Reading a minibinder interface on a SnoaL-like domain protein from Caballeronia, one mutation at a time

The residue that stands out at this site is a tryptophan, the only one there. It sits in a strand, among other strand residues that offer a greasy, partly aromatic surface. Around that surface are charged spots: an arginine and an aspartate in loops, a lysine in a strand, and a helix carrying a glutamate and another lysine. The target is a SnoaL-like domain protein from Caballeronia, and the binder is a 78-residue helical minibinder. Everything below, structures and outcomes alike, was computed, and nothing was measured in a lab.

Target sequence: MNIQRSQKTLASLIAAVILSAAHLPAHAAATHEFTDKDRQEVKDVFLRQAAAATAHDIVAFEGVFASAPAGQPDPVVLVARPYRFWGKPALIAHFKETFKGVWKFNPNVDSIKIIPLTADVAQLYAETQITGGPLDVPSKAAPYLVYEVAVRTAEGWRIAAIVPLAAQAQ
Starting binder sequence: MSPDERARELIREMREGVRRETLTVDEMADFYIESKSVAKRMRNKRLKAELLSALGDVMFMALFGPYDELMRLIRERQ

Predicted structure:
């Protein structure tokens, strides 16, 4: 006689739990939700990267990258075709050399897209004009599709990966 | 061979190497040294600008890879 009530009660509880979880922004936003503030901070660290590179400010430039936590692997990588830099020390050593010449990193702010993967990891895309080369050879700006990974750290959002892709082949 | 003829060959070779992404650091260094030398002997300003632009593309490609080694090789060979 009460079997129908038991089945309706269970179905109602399951539906309510699913709907409640989907509509509980406080539960998802309290400590580990990716917020509009986080989106702005990821954008800001990317823009600081671009500004530091263009100013040849190696100290500010290094400051935008994540540091390896004690006892953990260095998360920093730059992958460009056909070249690769594994870890922050290698990346910074490279840019110390390129900062002796022309280096400009001019992103189109309107092209920036930020896609959170977790509350603490975000993908970033930007269309960027990159200029570089030795001082004694004419340089030009070239269009790039820049993909980056940002991670939340104790010091705020930091860059962990850079993949600059030429926008045009040849 | 005249400087202009050599410049046209260098432009073609550098553009092809950049397009194929096949240039070694030694080849990049050779292109830098020879293109700079040829450019000094040129009076054709348009072709000279094209030569140096092609060299700029080689140097730009190196920025994301062997640039440190390339600049060291250039310093050693000059």
């Amino acid at each position: 006689m009460n079997i129908q009530r038991s089945q309706k009660t269970l179905a109602s509880l399951i539906a309510a739990v699913i709907l409640s979880a989907a509509h509980l922004p406080a539960h998802a936003a309290a400590t580990h939700e990716f917020t509009d503030k986080d989106r702005q901070e990821v954008k800001d660290v990317f823009l600081r990267q671009a500004a530091a590179a263009t100013a040849h400010d190696i100290v500010a430039f290094e400051g935008v990258f994540a540091s390896a936590p004690a006892g953990q692997p260095d998360p920093v990588v730059l992958v460009a075709r056909p070249y690769r830099f594994w870890g922050k020390p290698a990346l910074i050593a490279h840019f110390k050399e390129t900062f002796k010449g022309v280096w400009k990193f001019n992103p189109n702010v309107d092209s920036i897209k930020i896609i959170p993967l977790t509350a603490d990891v975000a993908q970033l895309y930007a269309e960027t004009q990159i200029t570089g080369g030795p001082l004694d050879v004419p340089s030009k700006a070239a269009p790039y599709l820049v993909y980056e990974v940002a991670v939340r750290t104790a010091e705020g959002w930091r860059i962990a990966a850079i993949v600059p892709l030429a926008a045009q082949a040849q | 061979m005249s400087p202009d003829e050599r410049a046209r060959e260098l432009i073609r070779e550098m553009r092809e190497g950049v397009r194929r992404e096949t240039l070694t650091v030694d080849e990049m260094a050779d292109f830098y040294i020879e293109s700079k030398s040829v450019a000094k002997r040129m009076r054709n300003k348009r072709l000279k600008a094209e030569l140096l632009s092609a060299l700029g593309d080689v140097m730009f490609m190196a920025l994301f890879g062997p640039y440190d080694e390339l600049m060291r090789l250039i310093r050693e060979r000059q």

The tryptophan is W103. Below, residues numbered up to 78 belong to the binder, and the target residues it meets are numbered 80 and up. In the starting model, binder F60, L63 and F64 on helix 3 cover the greasy surface. K36 pairs with target D136, E21 with R81, D57 with K140, and R75 with E97. Each round was compared with the best design so far, which I call the template.

1. The first round combined K36->W on helix 2 with Y67->D on helix 4. The pair is predicted to be harmful, and the template stayed as it was. K36 had made a salt bridge with target D136 and a hydrogen bond to its backbone; W36 only grazed D136 and V137. Y67 had rested on E97, T98 and P134, while D67 hydrogen-bonded to H94 and T98 instead. Losing a positive charge opposite D136 probably hurt, but the round can't separate the two mutations.

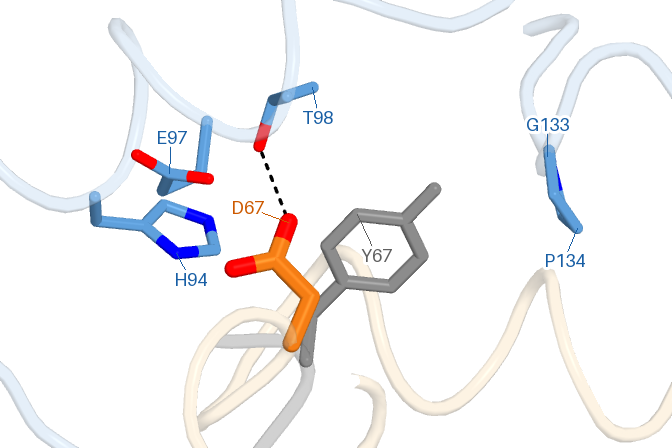
Close-up of Y67->D, with the old side chain in gray, the new one in orange and target residues H94, E97, T98, G133 and P134 in blue. Throughout, dashed lines are the polar contacts of just the one model drawn; the description keeps to bonds found in a majority of the models.

2. Next came L55->W and F64->V, both on helix 3. Predicted binding is much weaker, so the template was kept. L55 had sat against target V137, and W55 moved to P134. F64 had filled a space lined by A80, W103, I130, Y144 and P164; V64 touched only P82. Nearby, Y32 and K36 each lost a contact with D136. The smaller side chain at 64 plausibly left a gap, though the bulkier one at 55 may be just as responsible.

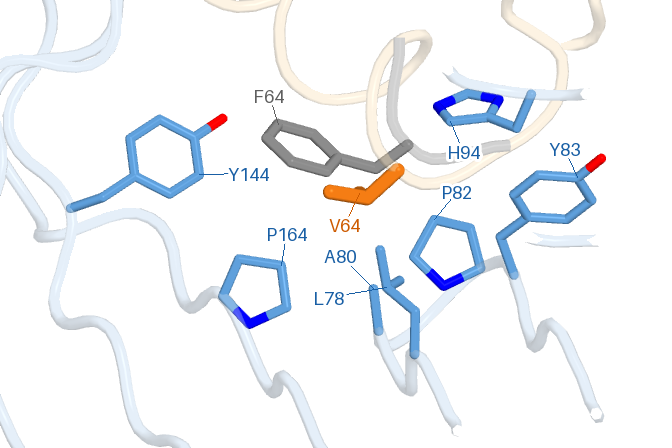
Close-up of F64->V, with target residues including A80, P82, Y83, H94, Y144 and P164.

3. This round paired F60->D on helix 3 with G65->F in the loop that follows. The result scores far below the template, which was retained. F60 had been in contact with target I130, T131, G132, A142 and Y144, while G65 came only marginally near Y83, F85 and H94. The model gave no reliable placement for the double mutant, so its new contacts can't be read. A charged side chain is a poor match for the greasy patch under F60, which may be part of the trouble.

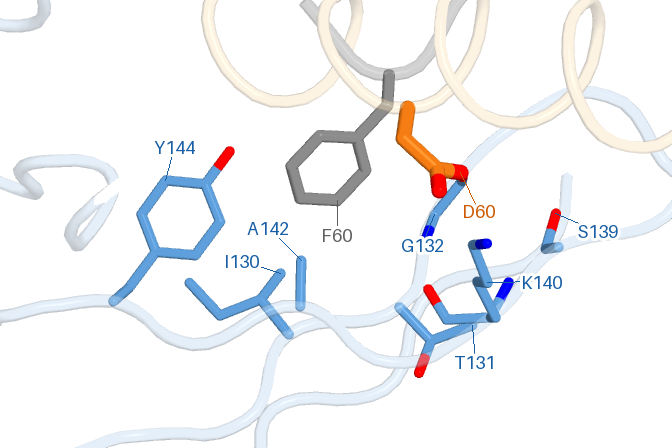
Close-up of F60->D, with target residues I130, T131, G132, S139, K140, A142 and Y144.

4. L52->I on helix 3 was tried together with P66->K at helix 4. The combination is predicted to be strongly harmful, and the template did not change. L52 had rested on target P138 and P66 on target Y83. Again the variant had no trustworthy pose, so the contacts don't explain the drop or say which mutation caused it.

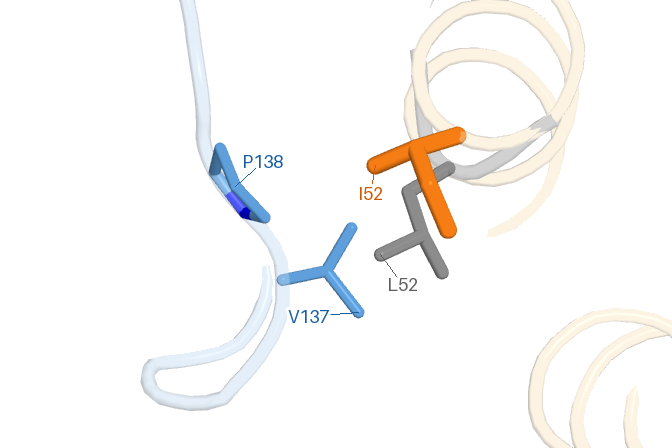
Close-up of L52->I, with target residues V137 and P138.

5. Y67->M, on helix 4, was made alone. It is predicted to be harmless: it scored about level with the template, which was kept. M67 still lay against target E97 and T98 but let go of P134. Elsewhere L63 lost contacts with T98 and G133, while S53, D57 and F60 picked up contacts with K140. Methionine is also large and fairly greasy, which probably explains why so little changed.

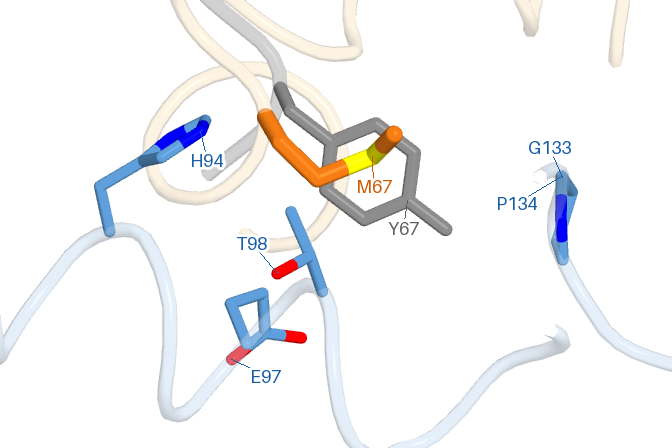
Close-up of Y67->M, with target residues H94, E97, T98, G133 and P134.

6. F64->E, on helix 3, was also a single mutation. Predicted binding is about the same, and the template stayed. The aromatic contacts with A80, W103, I130 and P164 went away; E64 touched target P82 and Y144 and hydrogen-bonded to Y144. That new polar contact may have paid for the lost greasy ones.

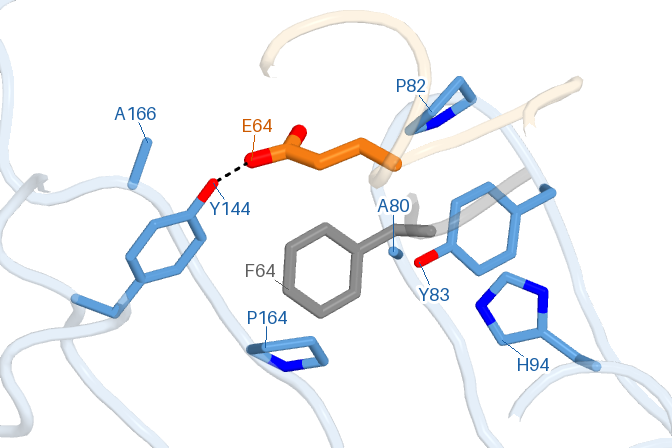
Close-up of F64->E, with target residues A80, P82, Y83, H94, Y144, P164 and A166.

7. V25->I on helix 2 and D68->K on helix 4 were introduced together. The pair is predicted to be helpful and became the new template. Residue 25 had no steady target contact before or after. Residue 68 lay beside target E97 both times, but its charge went from negative to positive. Removing a like charge next to E97 is the likeliest reason for the gain, although V25->I was never tested apart. M71 also came to rest on E97, and F60 on K140.

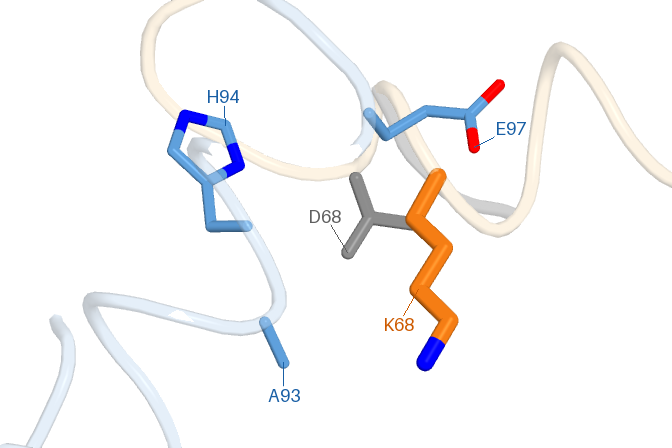
Close-up of D68->K, with target residues A93, H94 and E97.

8. P66->F, at helix 4, was tested alone. It scores far below the template, which was carried on unchanged. P66 had sat against target Y83, and the variant's own pose was too uncertain to read. Proline is unusually rigid, so losing it may have disturbed the backbone here, but the contacts can't confirm that.

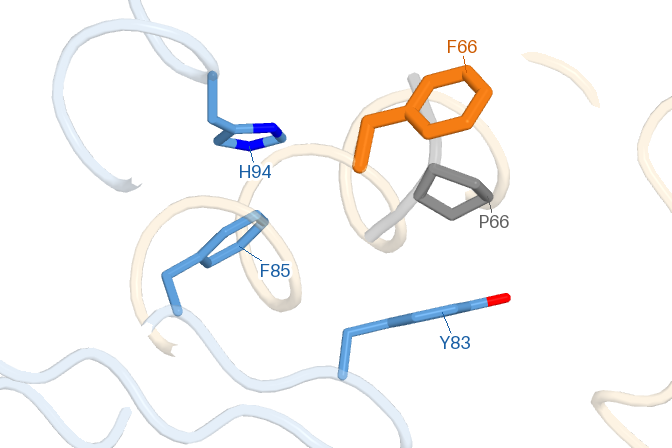
Close-up of P66->F, with the variant laid onto the earlier design's pose and target residues Y83, F85 and H94.

9. F60->Y on helix 3 came with G65->N in the neighboring loop. Predicted binding is much weaker, and the template was kept. Y60 held every target contact F60 had, added A141, and hydrogen-bonded to the backbone of I130. N65 moved into fuller contact with Y83. Nothing in those contacts accounts for the loss. Glycine is more flexible than asparagine, so the loop is one suspect.

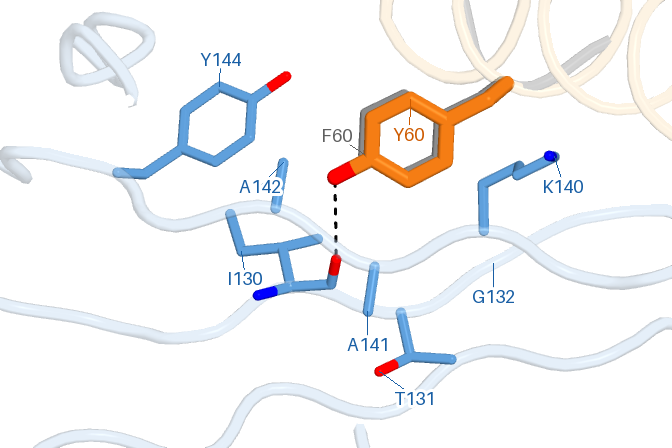
Close-up of F60->Y, with target residues I130, T131, G132, K140, A141, A142 and Y144.

10. S53->D, on helix 3, was made alone. It scores above the template and replaced it. S53 had hydrogen-bonded to target K140, and D53 formed a salt bridge with the same lysine. Opposite charges probably explain the gain.

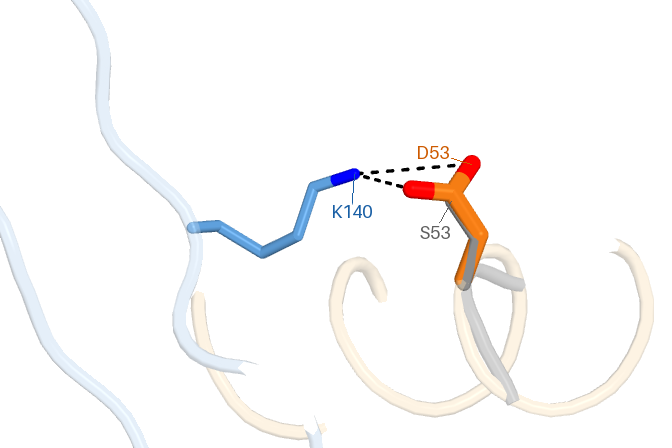
Close-up of S53->D, with target residue K140.

11. L23->Q, in a loop, was the only mutation of this round. It is predicted to be harmless, with no real change, so the template stayed. L23 had just brushed target Y83, and Q23 had no steady contact. A position that contributes so little to the interface would be expected to tolerate the swap.

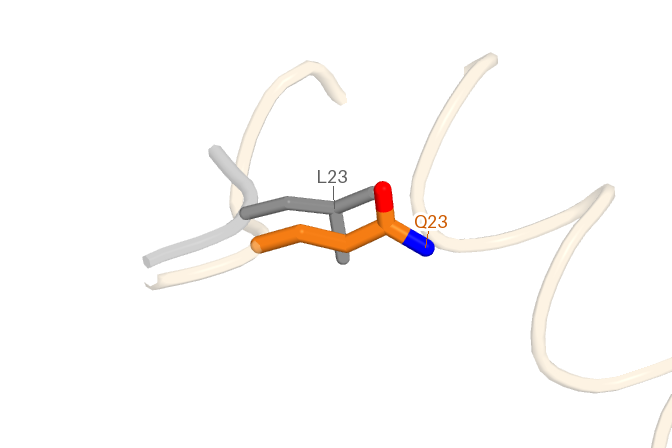
Close-up of L23->Q, where no target residue is close enough to be drawn.

12. M59->Y on helix 3 was joined by P66->D at helix 4. Together they are predicted to be severely harmful, and the template was kept. Y59 still rested on target P134 and D66 still touched Y83, but R75 lost its salt bridge with E97. That lost charge pair may contribute, yet it seems too small a change to explain the whole drop.

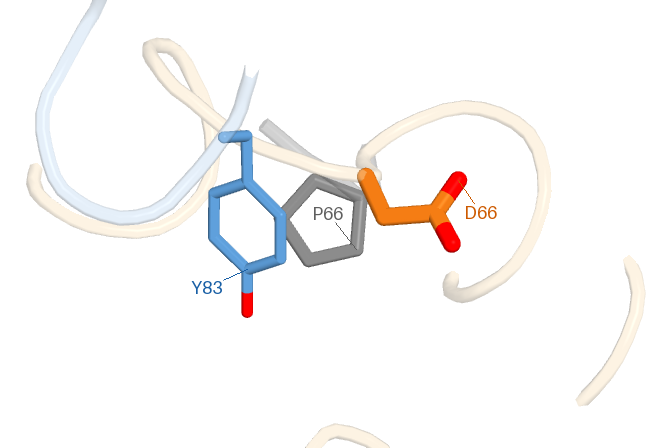
Close-up of P66->D, with target residue Y83.

13. K68->H, on helix 4, was tried alone. The prediction is a near tie, and the template was not replaced. H68 stayed against target E97 and also touched A93. Histidine is polar and can carry a positive charge, so it may be an adequate neighbor for E97.

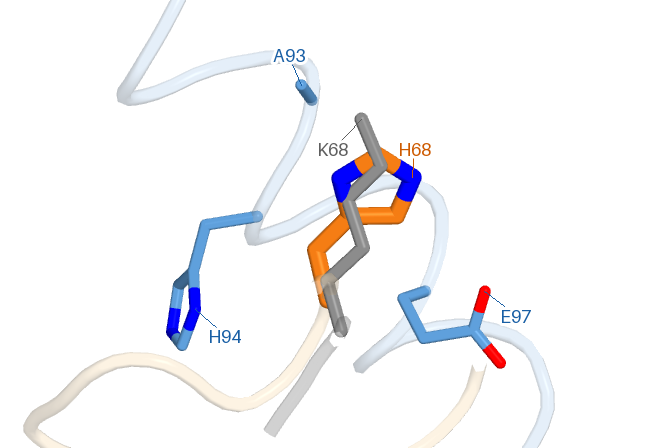
Close-up of K68->H, with target residues A93, H94 and E97.

14. E50->A and F60->Y, both on helix 3, were combined. Predicted binding is stronger, and the pair went into the template. Residue 50 had no steady target contact in either form. Y60 kept all of F60's contacts, from I130 to Y144, and its side chain hydrogen-bonded to the backbone of I130. That added bond is a plausible source of the gain, but E50->A may share the credit.

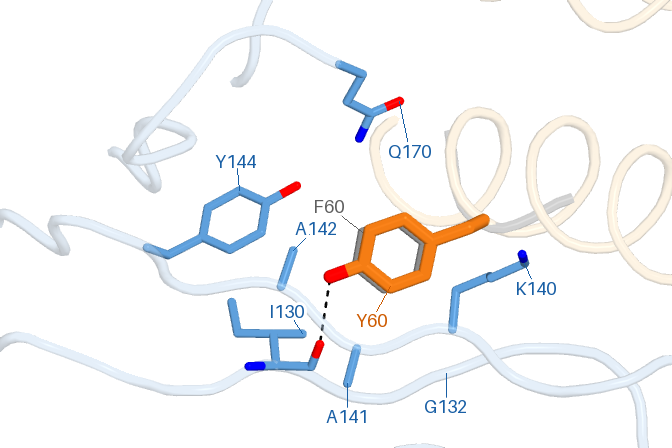
Close-up of F60->Y, with target residues I130, G132, K140, A141, A142, Y144 and Q170.

15. R75->L, on helix 4, was a single mutation. It came out about even with the template, which stayed in place. R75 had a salt bridge with target E97 but also sat close to K100, which has the same charge. L75 had no steady contact. Losing the attraction and the repulsion together may roughly cancel out.

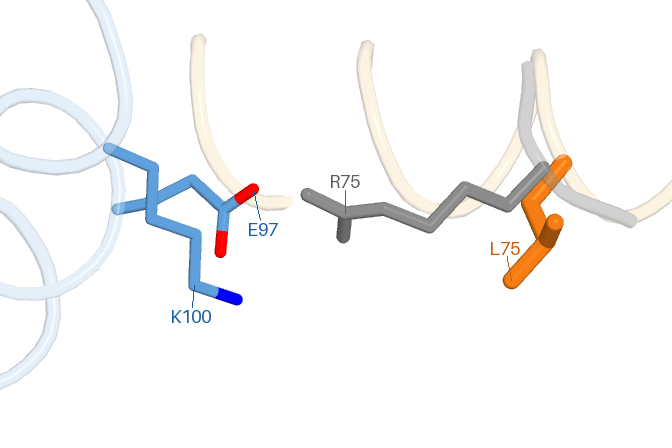
Close-up of R75->L, with target residues E97 and K100.

16. K68->F, on helix 4, was made alone. It is predicted to be harmful, so the template was kept. K68 had rested on target A93 and E97, and F68 kept only E97. An uncharged aromatic ring is probably a less suitable neighbor for that glutamate than a positive lysine.

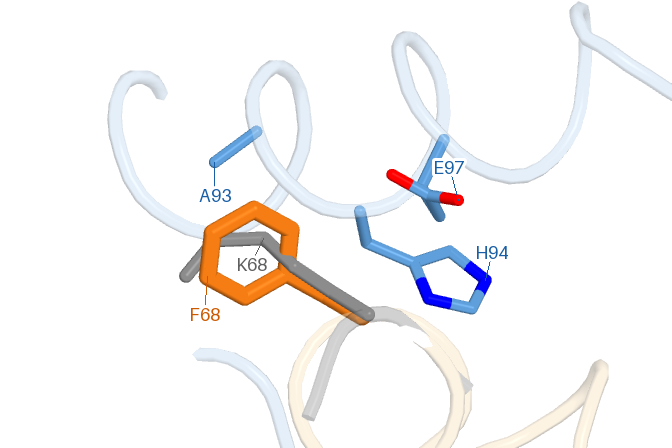
Close-up of K68->F, with target residues A93, H94 and E97.

The best design is therefore the template left by round 14. It differs from the start by V25->I, E50->A, S53->D, F60->Y and D68->K, and its predicted binding is far stronger than the starting design's. The model is confident in its interface.

Final binder sequence: MSPDERARELIREMREGVRRETLTIDEMADFYIESKSVAKRMRNKRLKAALLDALGDVMYMALFGPYKELMRLIRERQ

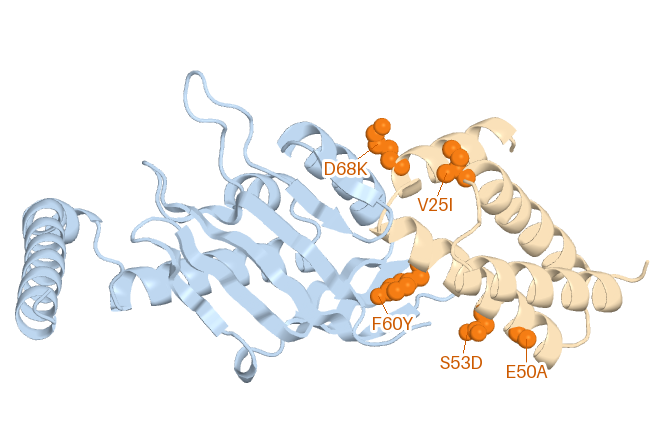
The whole final complex, with the target in pale blue, the binder in pale orange and the side chains that differ from the start shown as orange spheres.

What does this target want from a binder? The predictions favor a large aromatic at 60 over the patch from I130 to Y144. Tyrosine fits well there, while aspartate failed in a paired round. Position 64 is more forgiving, since glutamate matched phenylalanine when tested alone.

Charge should be matched around the rim. An acid at 53 suits K140, the clearest single gain here. Beside E97, position 68 favors lysine, accepts histidine and does worse with phenylalanine; the original aspartate also looks inferior, though its replacement came with V25->I. R75 seems dispensable despite its salt bridge. K36 opposite D136 is worth keeping, but its loss was only tested alongside Y67->D. At 67, a large side chain such as tyrosine or methionine is the safer choice.

Finally, leave P66 alone: phenylalanine failed there by itself, and lysine and aspartate failed in pairs. Be wary of replacing G65 too, since both rounds that did so scored far lower, each with a change at 60. L52, L55 and M59 were changed only in losing pairs, so their own preferences remain open.